Researcher: The target is an archaeal CBS domain-containing protein.

Target sequence: MKVDQVMTKDVFVVRPDDTVAGAVKKLAEYGISGAPVVDHEGRLVGIITEADILNALKVKYKRLQMVYPSLSLVSVSFVETFDNKEAVEAFNEISTSMVSELMTKDVVTIENGSELGQVIQLMMDKKVNRIPVMEDGELVGIVSRADVMKGLASSEIVLKV

Starting minibinder: SEHERQVREMRARYAEAARRDEGRDSEMDAAMVYVLRILLKSFERTGEPVYRERFLGLAAYYRRVHS

A model of the two together, with the target as the first chain:
Amino acid sequence: MKVDQVMTKDVFVVRPDDTVAGAVKKLAEYGISGAPVVDHEGRLVGIITEADILNALKVKYKRLQMVYPSLSLVSVSFVETFDNKEAVEAFNEISTSMVSELMTKDVVTIENGSELGQVIQLMMDKKVNRIPVMEDGELVGIVSRADVMKGLASSEIVLKV
Amino acid sequence: SEHERQVREMRARYAEAARRDEGRDSEMDAAMVYVLRILLKSFERTGEPVYRERFLGLAAYYRRVHS
Repeated sequence: MKVDQVMTKDVFVVRPDDTVAGAVKKLAEYGISGAPVVDHEGRLVGIITEADILNALKVKYKRLQMVYPSLSLVSVSFVETFDNKEAVEAFNEISTSMVSELMTKDVVTIENGSELGQVIQLMMDKKVNRIPVMEDGELVGIVSRADVMKGLASSEIVLKV
Repeated sequence: SEHERQVREMRARYAEAARRDEGRDSEMDAAMVYVLRILLKSFERTGEPVYRERFLGLAAYYRRVHS
């Protein structure tokens, strides 16, 4: 089974100069957790994922962890009464940032015509859930973990691991 | 368990925010509701306090400005 038999061909993409707010609104609308970032010339320049957004939010909030190492035990009332300004500031800073500032630039890709087993191996080895599919330097699809699972459910495939 | 109780509290607040966002036409508000969802999902999966902390701060703010 080949990657083009299971991949999404109508790929939703975002631009490097889109705002994160605009990009995540579209991710939510399409029910997806990541998108390739493609420049004005059609070149794949990155991928933006929920993990990128979460990492940015996590970095901005380390100060509370350093002051209160046991915050995992903190009640809702404590956080709400202590100071929620940092959460809003982090959100505003990230949401108004450009996609290019948060995206993963070292994008894991696979060539069109690859076997599904190669896709699975790459997802495991690189710990990624989405892989852009390329052909002659052009983005021609994206394959997700869900696409792989659907392909496996519709056929019997002997995986070489 | 404490984790399960915290997740239930966060789910209730997320559902409230998502309900208030229905029919609204604000890109920033929609982005905030999306961020609440991924923070909840990540706290549920990992238990890392930072995800809950960010969630609670944003959810409290969202409720205040859309009360």

Modeller: The structures and binding effects here, however plausible, are computed rather than measured.

Researcher: What does A60G do? The binder's Ala60, in helix 3, rests against the target's Glu80.

Modeller: Predicted binding is about the same, so the starting design remains the parent. Glycine makes no lasting contact, which suggests the alanine contributes little.

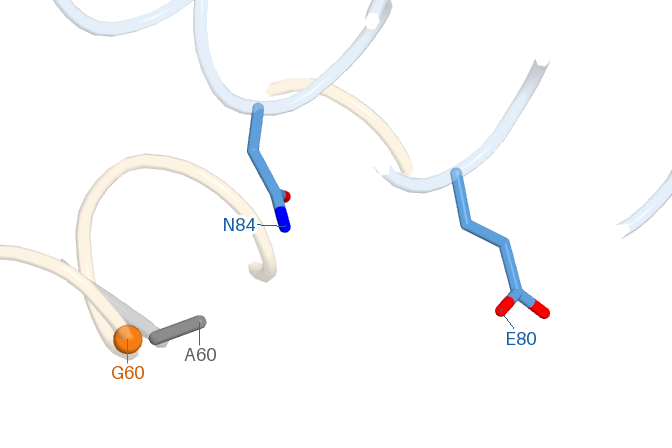
A60G near the target's Glu80 and Asn84, with the old side chain gray, the new one orange and target residues blue. Here and below, any dashes link polar atoms that lie close in one sampled model; the description keeps to bonds found in a majority of the models.

Researcher: What about M32K with L58Y? Met32, in helix 2, touches the target's Phe91, while Leu58, in helix 3, meets its Ala87, Val88 and Phe91.

Modeller: The pair is expected to reduce affinity sharply and is dropped. No reliable binding pose emerges. A charge or a bulky polar ring may suit this hydrophobic patch poorly, but either mutation could be responsible.

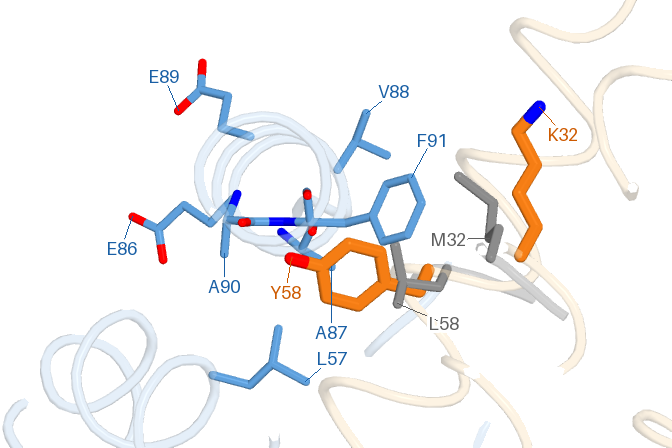
M32K and L58Y overlaid on the parent's pose, near the target's Ala87, Val88 and Phe91.

Researcher: And A30K? Ala30, in helix 2, only grazes the target's Lys25.

Modeller: It comes out far behind in the prediction, with no dependable placement on the target. Repulsion between the two lysines is a possible cause. The parent keeps alanine.

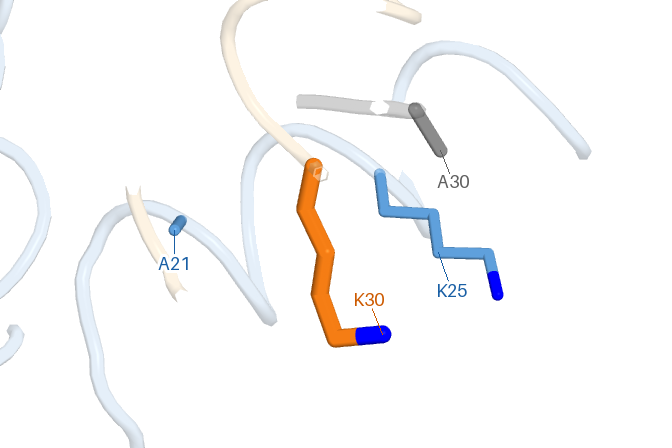
A30K beside the target's Ala21 and Lys25.

Researcher: Take E27R with L39F, both in helix 2. Glu27 lies against the target's Ala21 and Gly22, and Leu39 against its Leu57.

Modeller: Predicted binding is much weaker, and neither is kept. The binder's position is again uncertain. Arginine might repel the target's nearby Lys25, or phenylalanine might crowd its Leu57.

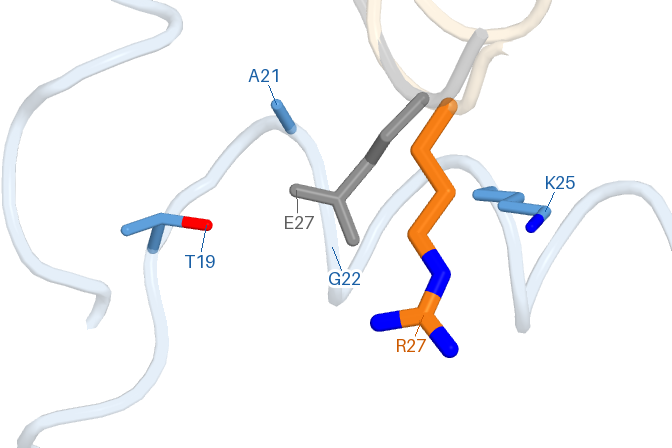
E27R overlaid on the parent's pose, near the target's Ala21, Gly22 and Lys25.

Researcher: How does V35F fare? Val35, in helix 2, contacts the target's Phe91.

Modeller: It is expected to enhance affinity greatly, and this design becomes the parent. The ring reaches the target's Ile53, Leu57 and Ile94 as well as Phe91, probably filling hydrophobic space that valine leaves open. The binder's Asp25 also gains a salt bridge to the target's Lys25.

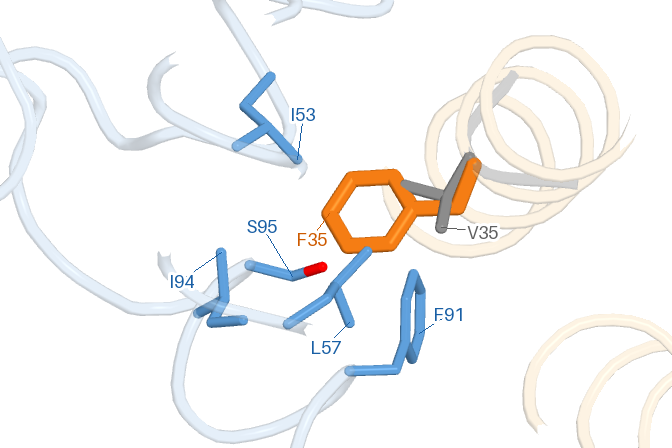
V35F among the target's Ile53, Leu57, Phe91 and Ile94.

Researcher: Suppose F35I replaces that ring, which lies among the target's Ile53, Leu57, Phe91 and Ile94.

Modeller: That scores far below the parent, so Phe35 stays. Isoleucine loses the target's Ile94 while keeping the others. A shorter, branched side chain may fill the pocket less well, though the drop is large for so modest a change in contacts.

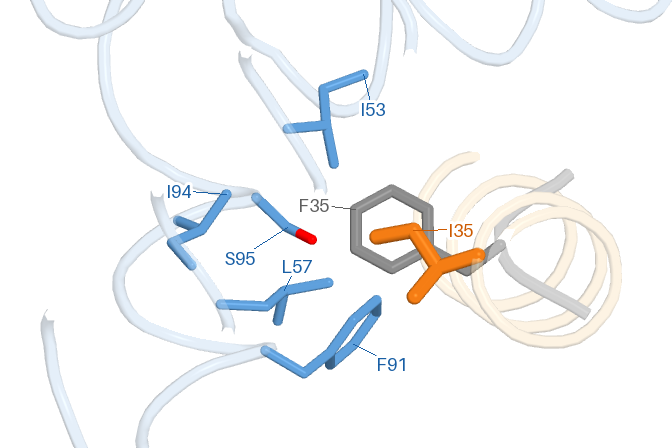
F35I with the target's Ile53, Leu57, Phe91 and Ile94.

Researcher: What about M32L with E53Q? Met32 touches the target's Phe91. Glu53, in helix 3, leans on the target's Tyr61 and hydrogen-bonds to it.

Modeller: Predicted binding is stronger, and both enter the parent. Leu32 still meets Phe91, and Gln53 stays against Tyr61 without the hydrogen bond. Removing a charge may make burial easier, or leucine may fit more snugly, but this design cannot separate the two.

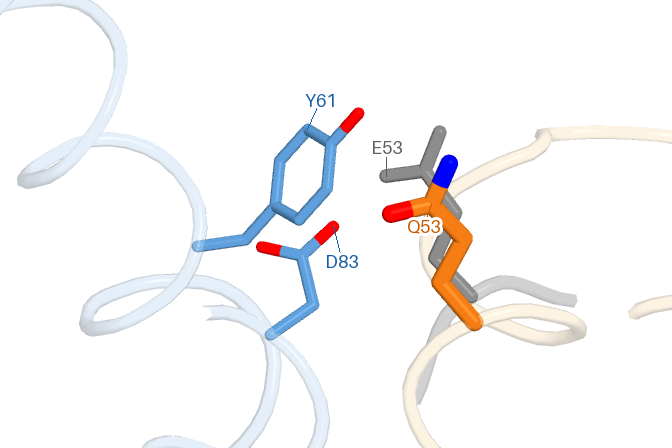
E53Q near the target's Tyr61 and Asp83.

Researcher: And L39F with L56I? Leu39 contacts the target's Leu57, while Leu56, in helix 3, just brushes its Asn84.

Modeller: This ranks worse and is set aside. Phe39 still touches Leu57 and Ile56 meets the target's Val79 and Glu80, but the binder shifts. Among other changes, its Glu48 loses a salt bridge to the target's Lys58. The altered shapes may disturb how the helices sit.

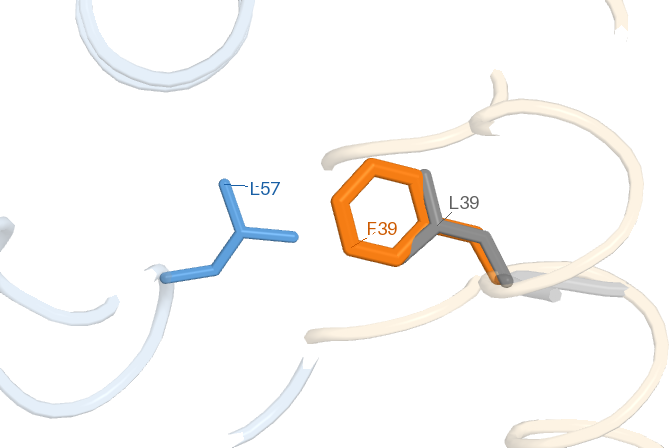
L39F beside the target's Leu57, with the old binder overlaid on the new pose.

Researcher: What happens with R54I? Arg54, in helix 3, hydrogen-bonds to the target's backbone at Leu57 and Lys60, and lies against its Lys60, Tyr61, Glu86 and Ala87.

Modeller: It comes out ahead in the prediction and becomes the parent. Isoleucine gives up the hydrogen bonds and nestles against the target's Leu57 and Tyr61. Hydrophobic packing may be worth more here than bonds that require stripping water from a charge. Elsewhere, the binder's Phe35 reaches the target's Val20, and its Arg64 pairs with the target's Asp83.

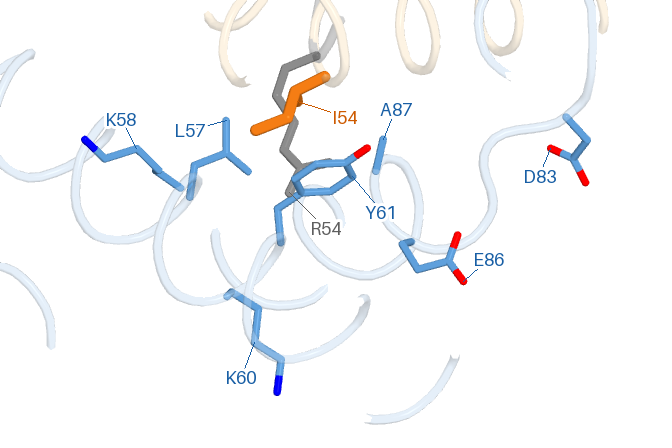
R54I near the target's Leu57, Lys60, Tyr61 and Ala87.

Researcher: Consider F35S with L58F. Phe35 occupies its hydrophobic pocket, and Leu58 meets the target's Ala87, Val88 and Phe91.

Modeller: Predicted binding is far weaker, so both are discarded. Serine hardly reaches the target's Leu57 and Phe91. Phe58 touches both but leaves Ala87 and Val88. Emptying the pocket is a likely cause, though Phe58 may share the blame.

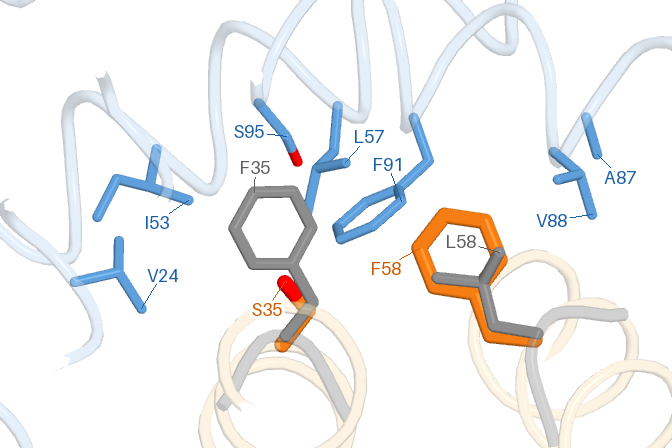
F35S and L58F near the target's Ile53, Leu57, Val88 and Phe91.

Researcher: And L39E? Leu39 now rests on the target's Leu54 and Leu57.

Modeller: The design scores level with the parent, which stands. Glutamate keeps only the Leu54 contact. Perhaps this position is exposed enough for the charge to stay in water.

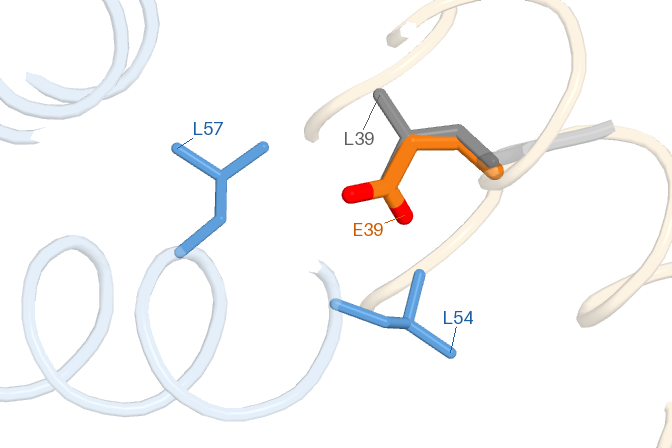
L39E beside the target's Leu54 and Leu57.

Researcher: What if L32M and F35V restore the starting residues? Leu32 touches the target's Phe91, and Phe35 spans its Val20, Ile53, Leu57, Phe91 and Ile94.

Modeller: Affinity is expected to change little, and the parent stays. Met32 and Val35 each touch only Phe91, so the contacts don't explain the tie. Gln53 and Ile54 may have made the ring less necessary.

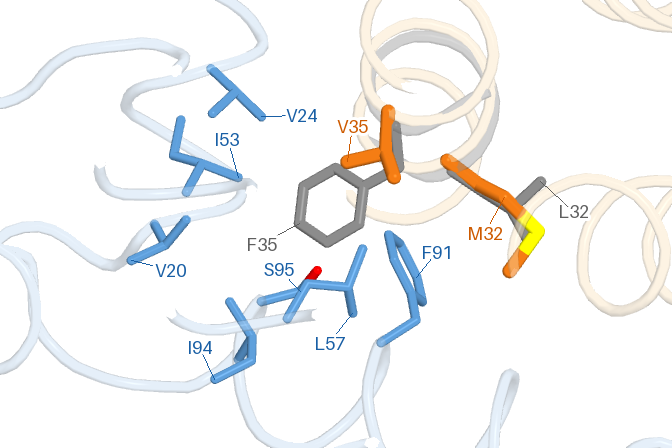
F35V and L32M near the target's Val20, Leu57, Phe91 and Ile94.

Researcher: How about L39M with Y61T? Leu39 lies on the target's Leu54 and Leu57, and the binder's own Tyr61, in helix 3, on the target's Val88.

Modeller: The pair scores below the parent and is dropped. Both new residues keep those partners, though Phe35 loses the target's Val20. Threonine covers less surface and favors helices less than tyrosine, which may matter, but neither mutation is isolated.

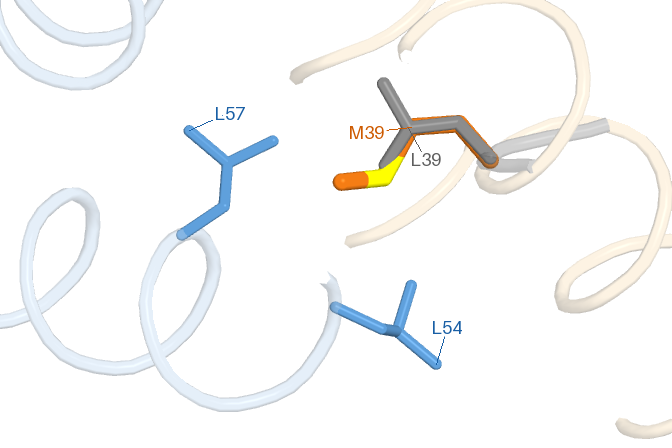
L39M beside the target's Leu54 and Leu57.

Researcher: What does E27V do? Glu27 sits against the target's Ala21 and Gly22.

Modeller: Predicted binding holds steady, and the parent is unchanged. Valine touches the target's Ala21 and Lys25, so the negative charge seems dispensable.

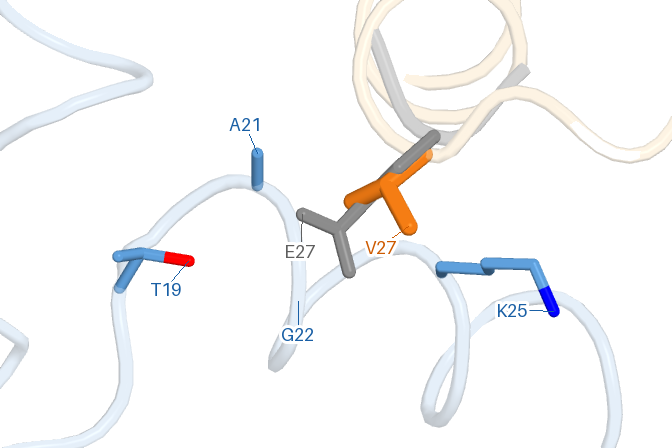
E27V near the target's Ala21, Gly22 and Lys25.

Researcher: And E27Y, replacing the same glutamate beside the target's Ala21 and Gly22?

Modeller: It also ranks about even, and Glu27 stays. Tyrosine contacts only the target's Lys25. This looks like an edge position with room for different shapes.

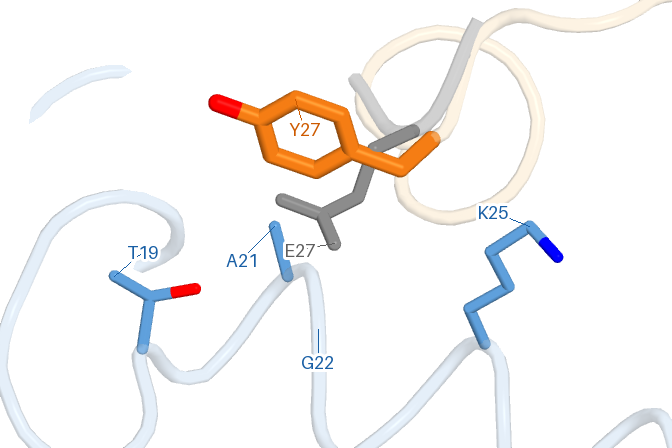
E27Y near the target's Ala21, Gly22 and Lys25.

Researcher: Take V50K. Val50, in helix 3, touches the target's Lys58, Tyr61 and Lys62.

Modeller: It comes out neither ahead nor behind in the prediction and isn't adopted. Lysine retains the contacts with Lys58 and Tyr61, perhaps packing with its carbon chain while its charge points into water.

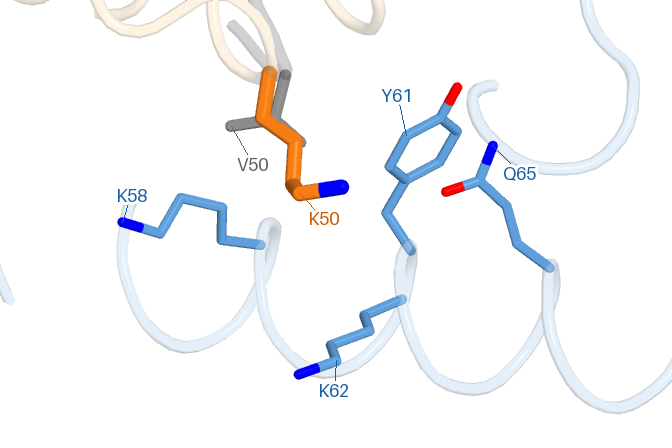
V50K among the target's Lys58, Tyr61 and Lys62.

Researcher: What about L32M with Q53F? Leu32 contacts the target's Phe91, and Gln53 its Tyr61.

Modeller: Predicted binding is essentially unchanged, so the parent stands. Met32 keeps Phe91, while Phe53 leaves Tyr61 and makes a backbone hydrogen bond to the target's Asn84. The ring apparently finds no useful packing.

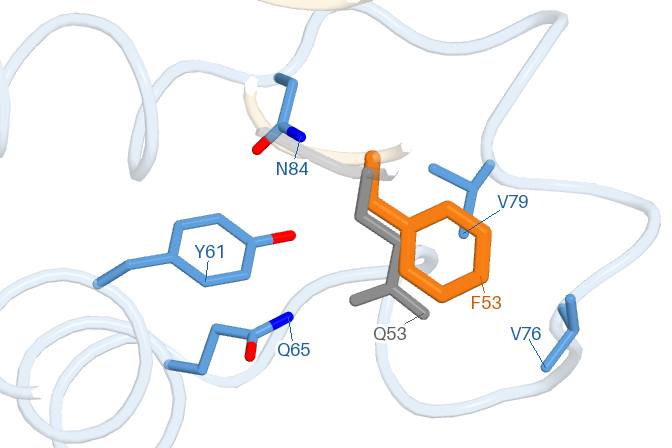
Q53F near the target's Tyr61 and Asn84.

Researcher: Which design is best overall?

Modeller: The one carrying M32L, V35F, E53Q and R54I. It ranks far better than the start, with a confidently predicted interface.

Final sequence: SEHERQVREMRARYAEAARRDEGRDSEMDAALVYFLRILLKSFERTGEPVYRQIFLGLAAYYRRVHS

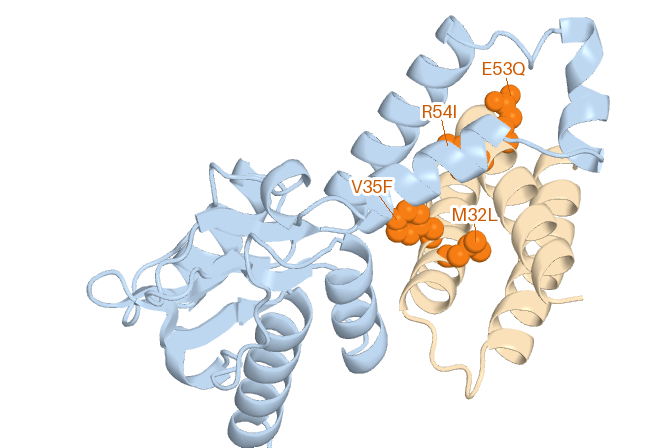
The final complex, with the target pale blue, the binder pale orange and side chains that differ from the start as orange spheres.

Researcher: So what does this target want from a binder?

Modeller: The predictions favor hydrophobic side chains from helices 2 and 3 covering the target's Ile53, Leu57, Tyr61 and Phe91. In the binder, that means phenylalanine at 35, although valine ties in a later design, and isoleucine rather than arginine at 54. Leucine at 32 and glutamine at 53 help as a pair, and Leu58 and Tyr61 seem worth keeping against the target's Val88.

Around this core, the binder's Arg37 and Lys41 pair with the target's Glu50, Glu48 with its Lys58, and Arg64 with its Asp83, though no mutation tests these bridges directly. Binder positions 27, 39, 50 and 60 tolerate some change without gain.

The predictions argue against isoleucine at 35 and against lysine at 30, near the target's Lys25. Serine at 35, lysine at 32, arginine at 27 and aromatic rings at 39 or 58 are also suspect, but each appears only alongside another mutation.